Binder replacements against a PH domain-containing protein

The target is a PH domain-containing protein from the bony vertebrates (Euteleostomi), and the sequence used may be just one domain of it. The site spans several strands and their neighboring loops.

Target sequence: MQDCRVFSHNQLSGNLLRKFKNSNGWQKLWVVFTNFSLFFYKSHQDDYPLASLPLLGYSVTIPSDSENIHKDYVFKLHFKSHVYYFRSESEYSFERWMEVIRSATTSASRNQVPSRKETSPY

Starting binder, a helical minibinder of 85 residues: MSLEEKVFKKSLKRLRKELKKNKISKKTQKAAIKVFKQQFAKQVKAAAALAPSPSDYPDTLKEGISALVDRLVFYAQQIKKLEQQ

The two are predicted to dock like this:
């Protein structure tokens, strides 16, 4: 059962569920990881992303029990006061997303600032 | 004043304050402010599209713009570090 697609070593796409900030609701989005950034679409059929998130400066972690998230396969992206929760629909997809996102957020492997402003801010 | 005008004005003020606080060069400050102005309308569209319901739009917009400001300050700090090499 395929809920994500690996295009290359550094590219991944698939559905992720994004948590609403102050609710237990999750929004299903088509997400593309490429060029150290996430791009968000309403569906895989859309030509243009709704928003993007360059990952430079972000950290990825697994939520703690105190965060009261009662779902499997959840990861957290955070930068300063900005926190985003995402959930995969399978262990396989979760491991793939964690692999590419950890790689993109590791300061030891990145020396550059994203150069394209028109696709940057969310 | 509309929500968007309030957010724009408040966020631009915060961006300018943070850039000065971090001793960002005048050239880089000007560039960051230009990008903020250019990207604001795009963030409004993104918030409208990403908000799960119309009632979520104000918070979605505020979060998106706050993240834009923080990223621009962060990028400016990175440019400052490279200029010192």
């Amino acid at each position: 059962m395929q809920d994500c697609r690996v295009f290359s070593h550094n590219q991944l796409s698939g559905n992720l569920l994004r948590k609403f900030k102050n609710s237990n609701g999750w929004q299903k989005l088509w997400v593309v990881f490429t060029n150290f950034s996430l791009f968000f679409y309403k569906s895989h059929q859309d030509d243009y992303p709704l928003a993007s998130l360059p990952l430079l400066g972000y950290s990825v972690t697994i939520p703690s029990d105190s965060e009261n998230i009662h779902k499997d396969y959840v990861f957290k992206l955070h930068f300063k006061s900005h926190v985003y929760y995402f959930r995969s629909e399978s262990e396989y997809s979760f491991e793939r997303w964690m692999e590419v996102i950890r790689s993109a957020t590791t300061s030891a492997s990145r020396n550059q600032v994203p150069s394209r402003k028109e696709t940057s801010p969310y | 004043m509309s929500l968007e005008e309030k957010v724009f004005k408040k966020s631009l003020k915060r961006l300018r304050k943070e850039l000065k606080k971090n001793k960002i060069s005048k050239k880089t400050q000007k560039a960051a402010i230009k990008v903020f102005k250019q990207q604001f309308a795009k963030q409004v569209k993104a918030a409208a599209a990403l908000a799960p319901s119309p009632s979520d739009y104000p918070d979605t917009l505020k979060e998106g713009i706050s993240a834009l400001v923080d990223r621009l300050v962060f990028y400016a700090q990175q440019i400052k570090k490279l200029e010192q090499q």

At the start, the binder's third helix lies along the target's Lys21, Leu56, Gly57, Phe79, Lys80, His82 and Tyr84. Its second helix and the following loop reach the target's Phe20, Gln27, Leu29 and Leu50, and both helices meet the target's C-terminal stretch.

Target and binder are modeled together, so every structure and outcome here is a prediction and none is a measurement. All replacements are in the binder. Each mutant is made from and compared with the parent, the best design so far, which stays in place unless a change is stated.

Mutant 1 combines E63M and L72Y in the third helix. Glu63 forms a salt bridge with the target's Lys21 and hydrogen bonds with its His82 and Tyr84, while Leu72 has no lasting target contact. The pair is predicted to be strongly deleterious, and no reliable complex emerges. Methionine cannot reproduce the carboxylate's polar bonds, a plausible cause, though Tyr72 may contribute.

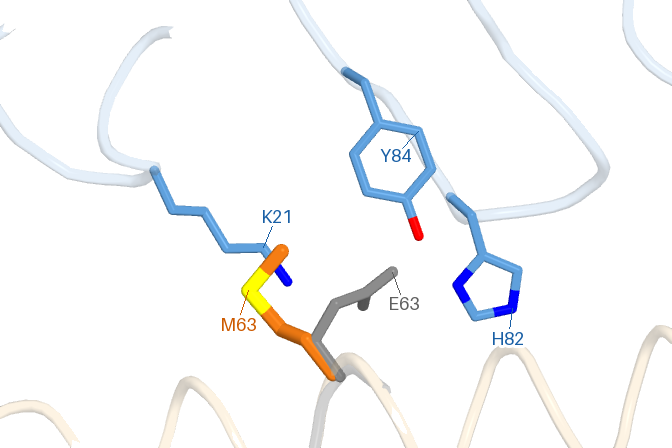
E63M on the parent's pose near Lys21, His82 and Tyr84, with the old side chain gray, the new one orange and target residues blue. Here and below, any dashes link polar atoms that lie close in one sampled model; the text counts only contacts that most of the models share.

Mutant 2 carries D70Y and F74I. Asp70 lies against the target's Lys80 and His82, hydrogen bonding to the latter, and Phe74 covers the target's Leu56, Gly57 and Phe79. These replacements are expected to hurt badly. The binder cannot be placed with confidence, perhaps because it gives up both a compact hydrogen bond acceptor and a flat hydrophobic ring.

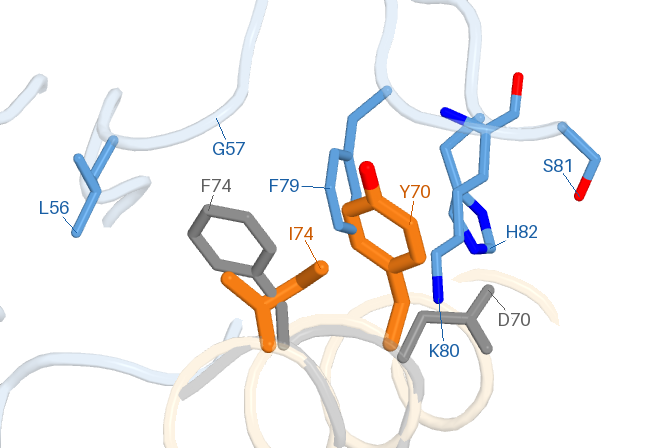
D70Y and F74I on the parent's pose, near target Leu56, Phe79, Lys80 and His82.

Mutant 3 pairs E63K with Y75L. Glu63 bonds to the target's Lys21, His82 and Tyr84, and Tyr75 rests against its Leu56 and Pro114. The prediction is strongly deleterious, with no dependable binding arrangement. A positive charge facing target Lys21 could be repulsive, and the shorter leucine may also cost contact.

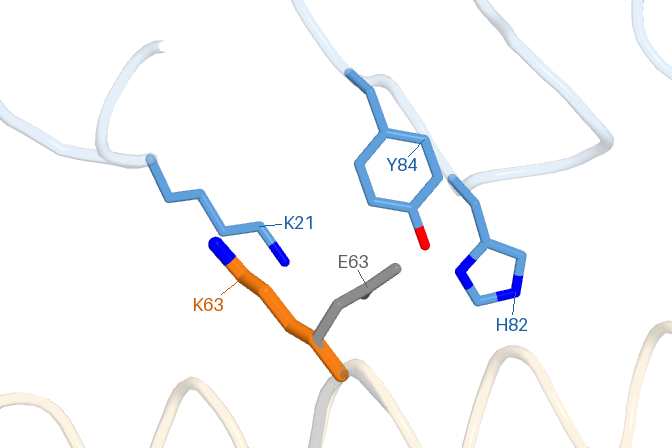
E63K on the parent's pose, near target Lys21, His82 and Tyr84.

Mutant 4 introduces Q43E and Y75R. Gln43, in the second helix, grazes the target's Pro121 and Tyr122, while Tyr75 meets its Leu56 and Pro114. The pair is predicted to be neutral. The binder shifts, Glu43 has no steady partner, and Arg75 only brushes target Tyr122. The original contacts of Tyr75 therefore seem dispensable, at least in this combination.

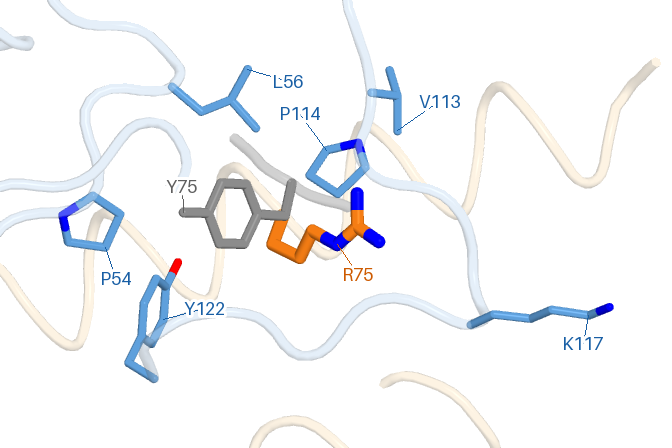
Y75R with target Leu56, Pro114 and Tyr122.

Mutant 5 has A49F and E63A. Ala49, late in the second helix, sits against target Leu50, and Glu63 bonds to the target's Lys21, His82 and Tyr84. Together they are expected to hurt severely, and the modeled placement is unreliable. Phenylalanine may crowd its neighbor, but removal of Glu63 is the feature shared with mutants 1 and 3.

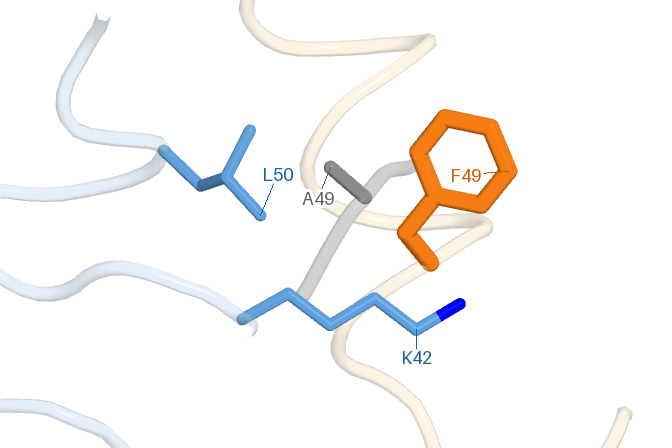
A49F with target Lys42 and Leu50.

Mutant 6 makes G64N and Y75F in the third helix. Gly64 lightly touches target Tyr122, and Tyr75 lies against the target's Leu56 and Pro114. The pair is predicted to be beneficial, and this mutant becomes the parent. Phe75 now meets the target's Pro54 and Thr119, Asn64 makes no lasting contact, and Glu63 loses its hydrogen bond to target Tyr84. A ring without a hydroxyl may settle more easily beside proline, or replacing a flexible glycine may steady the helix.

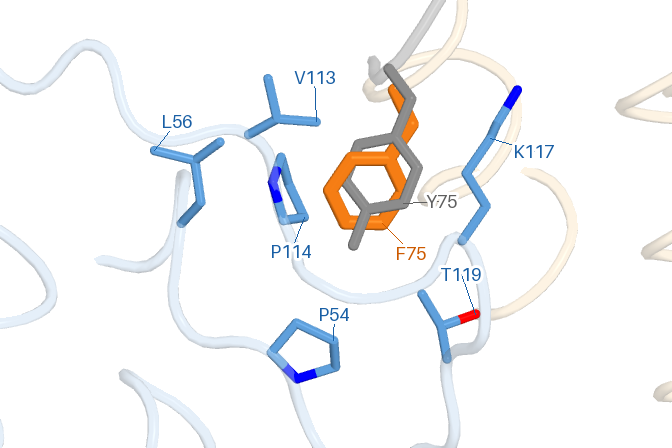
Y75F with target Pro54, Leu56, Pro114 and Thr119.

Mutant 7 brings together Q39Y, K42Y and S66N. Gln39 skims target Thr119, Lys42 has no steady partner, and Ser66 grazes target His82. The set is predicted to be strongly deleterious. Tyr42 gains a hydrogen bond to the backbone of target Pro49 and leans on target Leu50, Tyr39 finds no partner, and Asn66 still only grazes His82. Meanwhile Glu63 loses its hydrogen bond to that histidine, which may outweigh the gains.

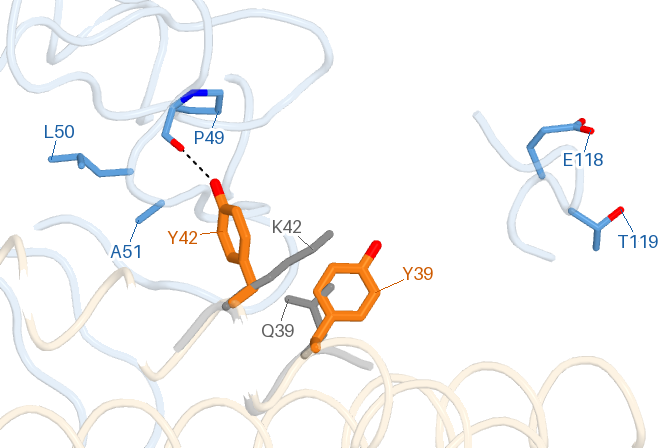
K42Y and Q39Y with target Pro49, Leu50 and Thr119.

Mutant 8 carries K42I and F75L. Lys42 makes no lasting target contact, whereas Phe75 rests against the target's Pro54 and Thr119. A large deleterious effect is predicted. Neither new side chain holds onto the target. Leucine may be too short here, but the neutral mutant with Arg75 also has little contact, so lost packing is an incomplete explanation and Ile42 may matter.

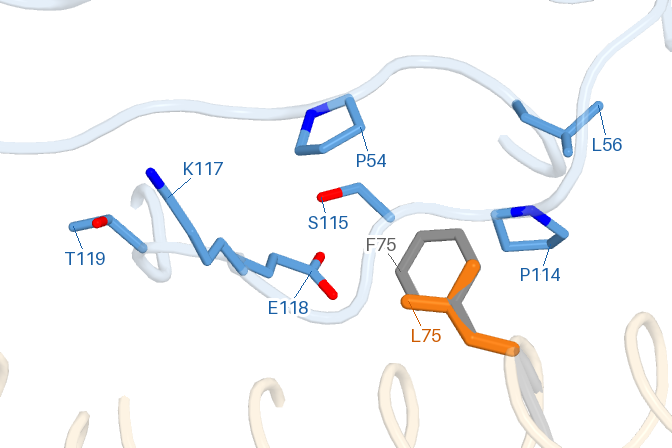
F75L with target Pro54, Leu56 and Thr119.

Mutant 9 combines L68R and F74Y. Leu68 brushes target Thr119, and Phe74 covers the target's Leu56, Gly57 and Phe79. The pair is expected to hurt. Tyr74 keeps the same partners, while Arg68 hydrogen bonds to the backbone of target Glu118 and lies along its Thr119 and Ser120. These contacts do not explain the decline, although a hydroxyl may be unwelcome on this nonpolar patch.

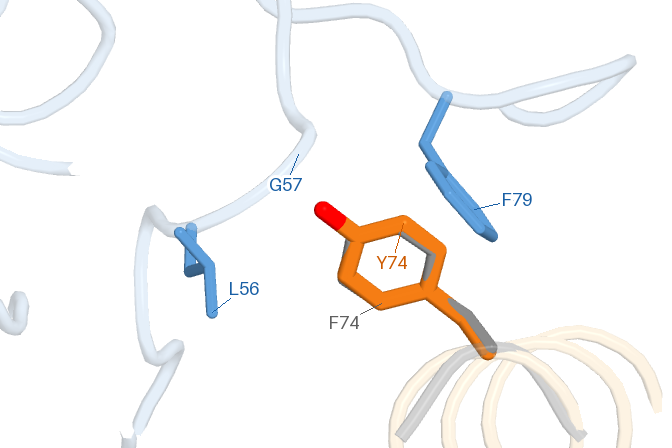
F74Y with target Leu56, Gly57 and Phe79.

Mutant 10 introduces V35A, P52K and R71Q. Val35 grazes target Lys117, and Pro52, in the loop, touches target Phe20. Arg71 hydrogen bonds to the backbone of the target's Pro54 and Leu56 and lies against its Tyr58 and Phe79. The set is expected to help, and it becomes the parent.

In a shifted pose, Gln71 keeps the backbone bonds and rests on Pro54. Lys52 retains Phe20 and adds a hydrogen bond to target Ser23, while Ala35 has no steady contact. Binder Ala46 now meets target Ala51, and Phe75 meets target Leu56. A shorter, uncharged donor at 71 may let the helices seat better, though the credit cannot be divided among the replacements.

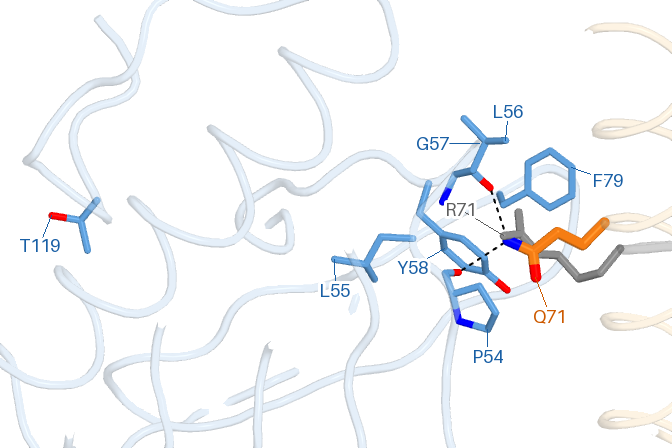
R71Q with target Pro54, Leu56, Tyr58 and Phe79.

Mutant 11 pairs L50F with T60Q. Binder Leu50, at the end of the second helix, touches target Ala51, and Thr60 has no lasting contact. The prediction is beneficial, making this the new parent. The binder shifts, and Phe50 lies against the target's Arg18, Phe40 and Ala51, with its backbone hydrogen bonding to Arg18. The backbone of Ala49 bonds to target Gln27, while Gln60 brushes the target's Arg18 and Lys21. The broader ring probably fills this strand surface better than leucine, though Gln60 may contribute.

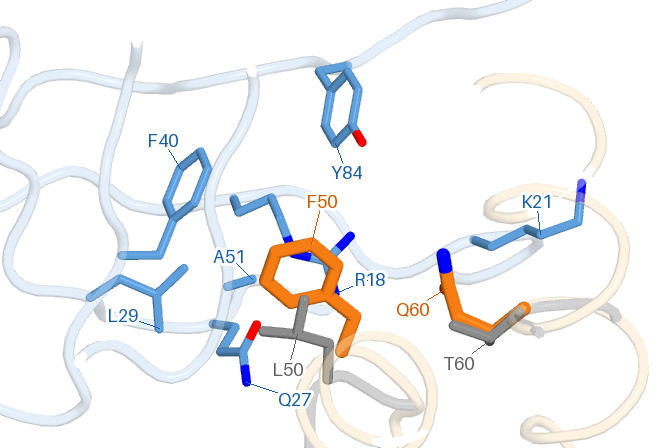
L50F and T60Q with target Arg18, Lys21, Phe40 and Ala51.

Mutant 12 has E63T and Q71L. Glu63 lies against target Lys21 and hydrogen bonds to target His82, while Gln71 bonds to the backbone of the target's Pro54 and Leu56. The pair is expected to hurt considerably. After a shift, Thr63 only grazes its partners, and Leu71 meets the target's Tyr58 and Phe79 without the backbone bonds. A new salt bridge from binder Asp59 to Lys21 apparently cannot make up for the lost hydrogen bonds.

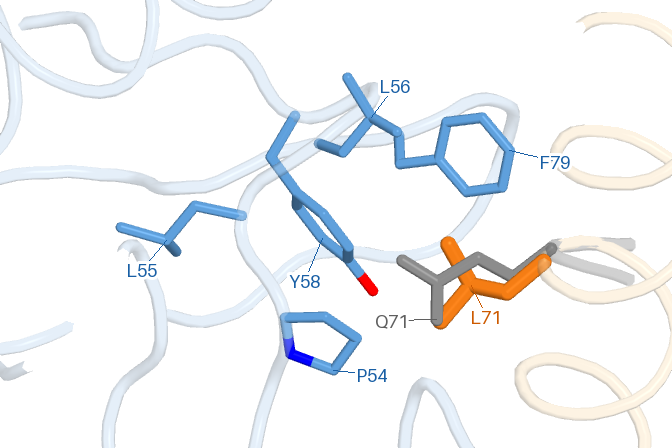
Q71L with target Pro54, Leu56, Tyr58 and Phe79.

Mutant 13 makes A51Y and Q71Y. Binder Ala51, in the loop, skims target Phe20, and Gln71 holds the target backbone at Pro54 and Leu56. These replacements are predicted to be strongly deleterious. Tyr51 meets target Gln27 and Tyr71 meets the target's Phe39 and Pro54, but the backbone bonds at 71 vanish. The shifted binder gains contacts at target Asn22 and Val113 while losing the links of Ala46, the Phe50 backbone and Lys52 to the target's Ala51, Arg18 and Ser23. The bulky rings may be levering it out of place.

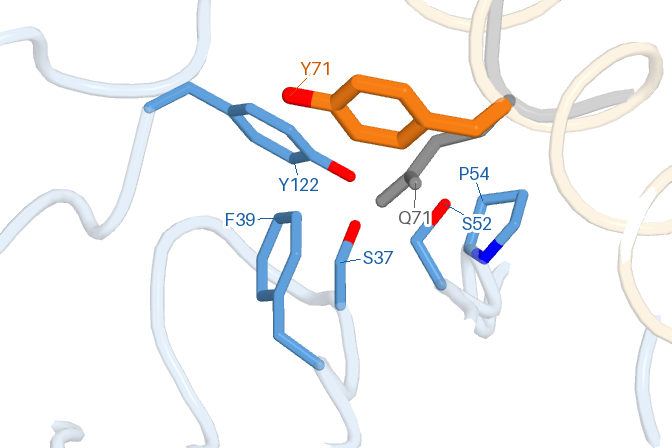
Q71Y, with the old binder laid onto the new pose, near target Phe39 and Pro54.

Mutant 14 carries K52P and A67M. Lys52 touches target Phe20 and bonds to target Ser23, and Ala67 sits against target His82. The pair is expected to hurt badly. Pro52 keeps only Phe20, while Met67 reaches target Leu53 as well as His82. With the binder shifted, Phe50 gains the target's Leu29 and Leu50, and Glu63 regains target Tyr84, but Gln71 loses its backbone bonds. Extra bulk at 67 may displace the helix, and the lost Ser23 bond may add to the cost.

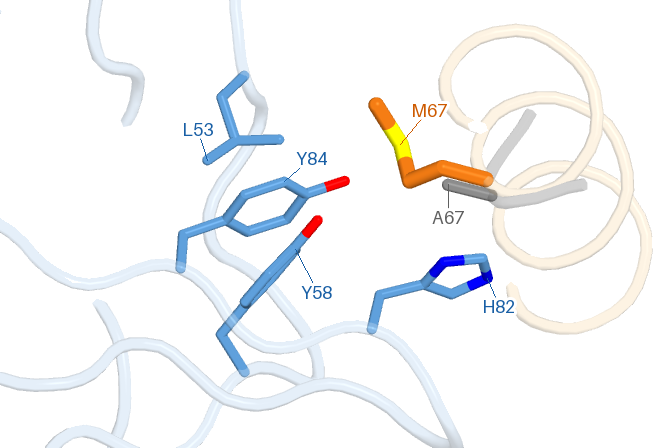
A67M with target Leu53, His82 and Tyr84.

Mutant 15 combines S66A and A67K. Ser66 grazes target His82, and Ala67 rests against it. The predicted effect is deleterious. Ala66 still brushes the histidine, and Lys67 extends across it to target Tyr84. Glu63 trades its His82 hydrogen bond for a salt bridge with target Lys21, suggesting that the long lysine disturbs a useful neighboring interaction.

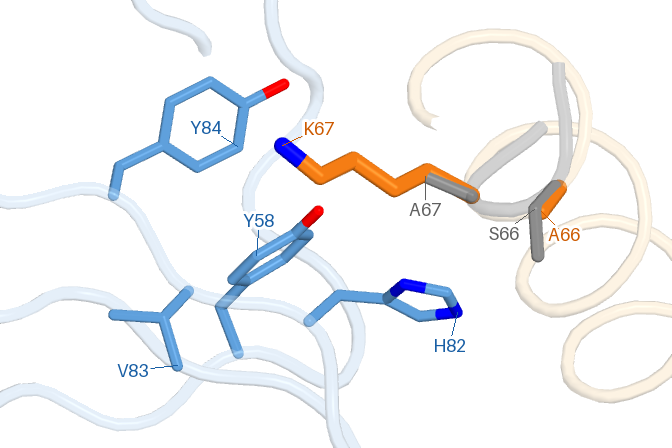
A67K and S66A with target His82 and Tyr84.

Mutant 16 introduces A51M, Q71Y and F74M. Binder Ala51 skims target Phe20, Gln71 bonds to the target backbone at Pro54 and Leu56, and Phe74 covers the target's Leu56, Gly57 and Phe79. The set is predicted to be strongly deleterious. The binder adopts a different pose, with Tyr71 bonding to the backbone of the target's Gln2 and Cys4, Met74 lying near its Cys4, Thr34, Asn35 and Phe39, and Met51 unpartnered. Changing 71 and 74 together probably removes the fit to the original site.

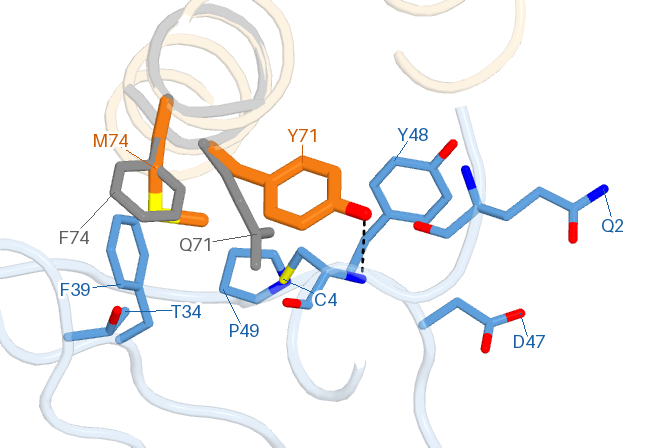
Q71Y and F74M, with the old binder laid onto the new pose, near target Gln2, Cys4, Thr34 and Phe39.

Mutant 17 pairs Q60A with A67V. Gln60 brushes the target's Arg18 and Lys21, and Ala67 sits against target His82. They are expected to hurt severely. Ala60 loses contact and Val67 stays on the histidine, but the binder shifts. Phe50 gains the target's Leu29 and Leu50, and Gln71 its Phe79, while Ala46 leaves target Ala51 and Ala49 loses its bond to target Gln27. Even valine may be too large here, although the loss of Gln60 could also matter.

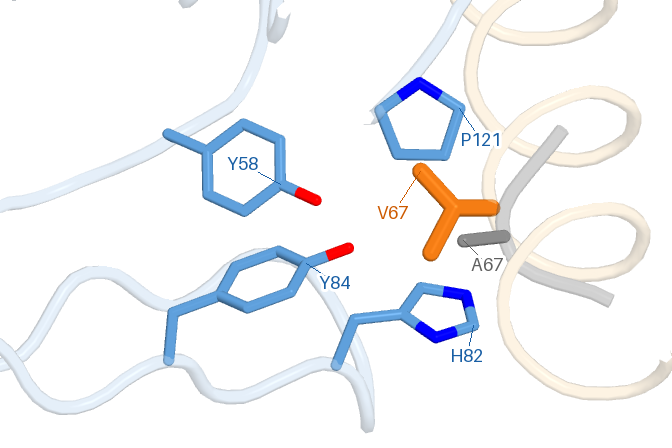
A67V with target His82 and Tyr84.

Mutant 18 has D70L, L82N and Q85N. Asp70 lies against the target's Phe79, Lys80 and His82 and hydrogen bonds to His82. Binder Leu82 and Gln85 have no lasting target contact. The prediction is strongly deleterious, and no trustworthy complex results. As in mutant 2, losing the aspartate's hydrogen bond is a likely cause, though Asn82 could also weaken the helix.

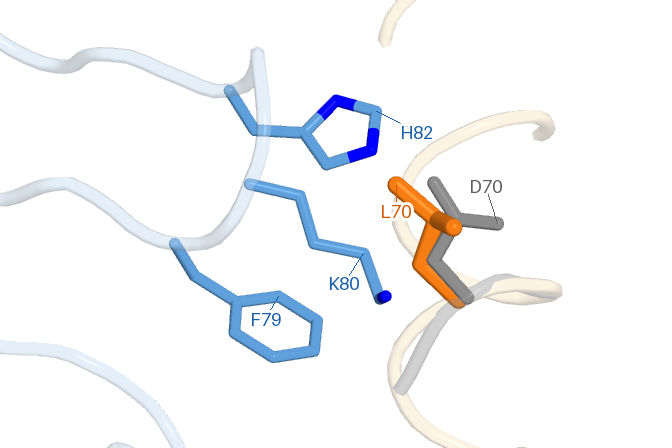
D70L on the parent's pose, near target Phe79, Lys80 and His82.

The best design overall is mutant 11, which carries V35A, L50F, P52K, T60Q, G64N, R71Q and Y75F. It is predicted to bind far better than the starting design, and its interface is modeled with confidence.

Final binder: MSLEEKVFKKSLKRLRKELKKNKISKKTQKAAIKAFKQQFAKQVKAAAAFAKSPSDYPDQLKENISALVDQLVFFAQQIKKLEQQ

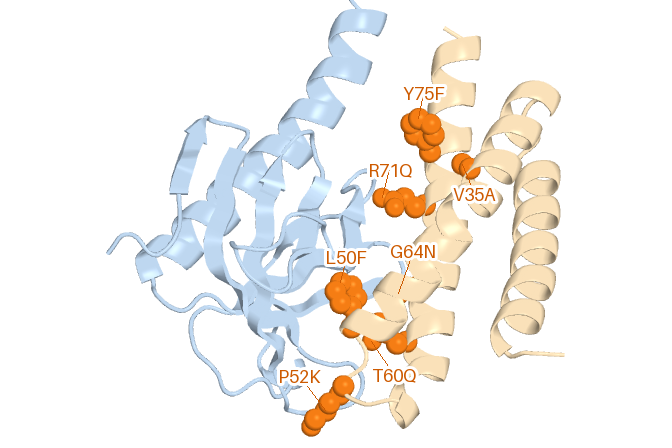
The final complex, with the target pale blue, the binder pale orange and side chains that differ from the start as orange spheres.

The predictions favor a third helix that surrounds target His82 with Glu63 and Asp70 as hydrogen bond partners and a small alanine at 67. Position 71 wants a donor to the target backbone at Pro54 and Leu56, with glutamine in the best design and arginine also able to make these bonds. Phenylalanine suits position 74, over the target's Leu56, Gly57 and Phe79, and position 75, beside Leu56, although 75 appears more tolerant.

On the second helix and loop, the predictions favor phenylalanine at 50 against the target's Arg18, Phe40 and Ala51, and lysine at 52 reaching its Phe20 and Ser23. Alanines at 46 and 49 fit against the target's Ala51 and Leu50, and the binder backbone at 49 and 50 bonds to its Gln27 and Arg18.

The models argue against removing either acid, enlarging 51 or 67, placing leucine or tyrosine at 71, replacing Phe74, or putting leucine at 75. Every mutant changes several residues, so these preferences are inferences. Across them, added contacts seldom appear to compensate for lost hydrogen bonds to target His82 or to the backbone at Pro54 and Leu56.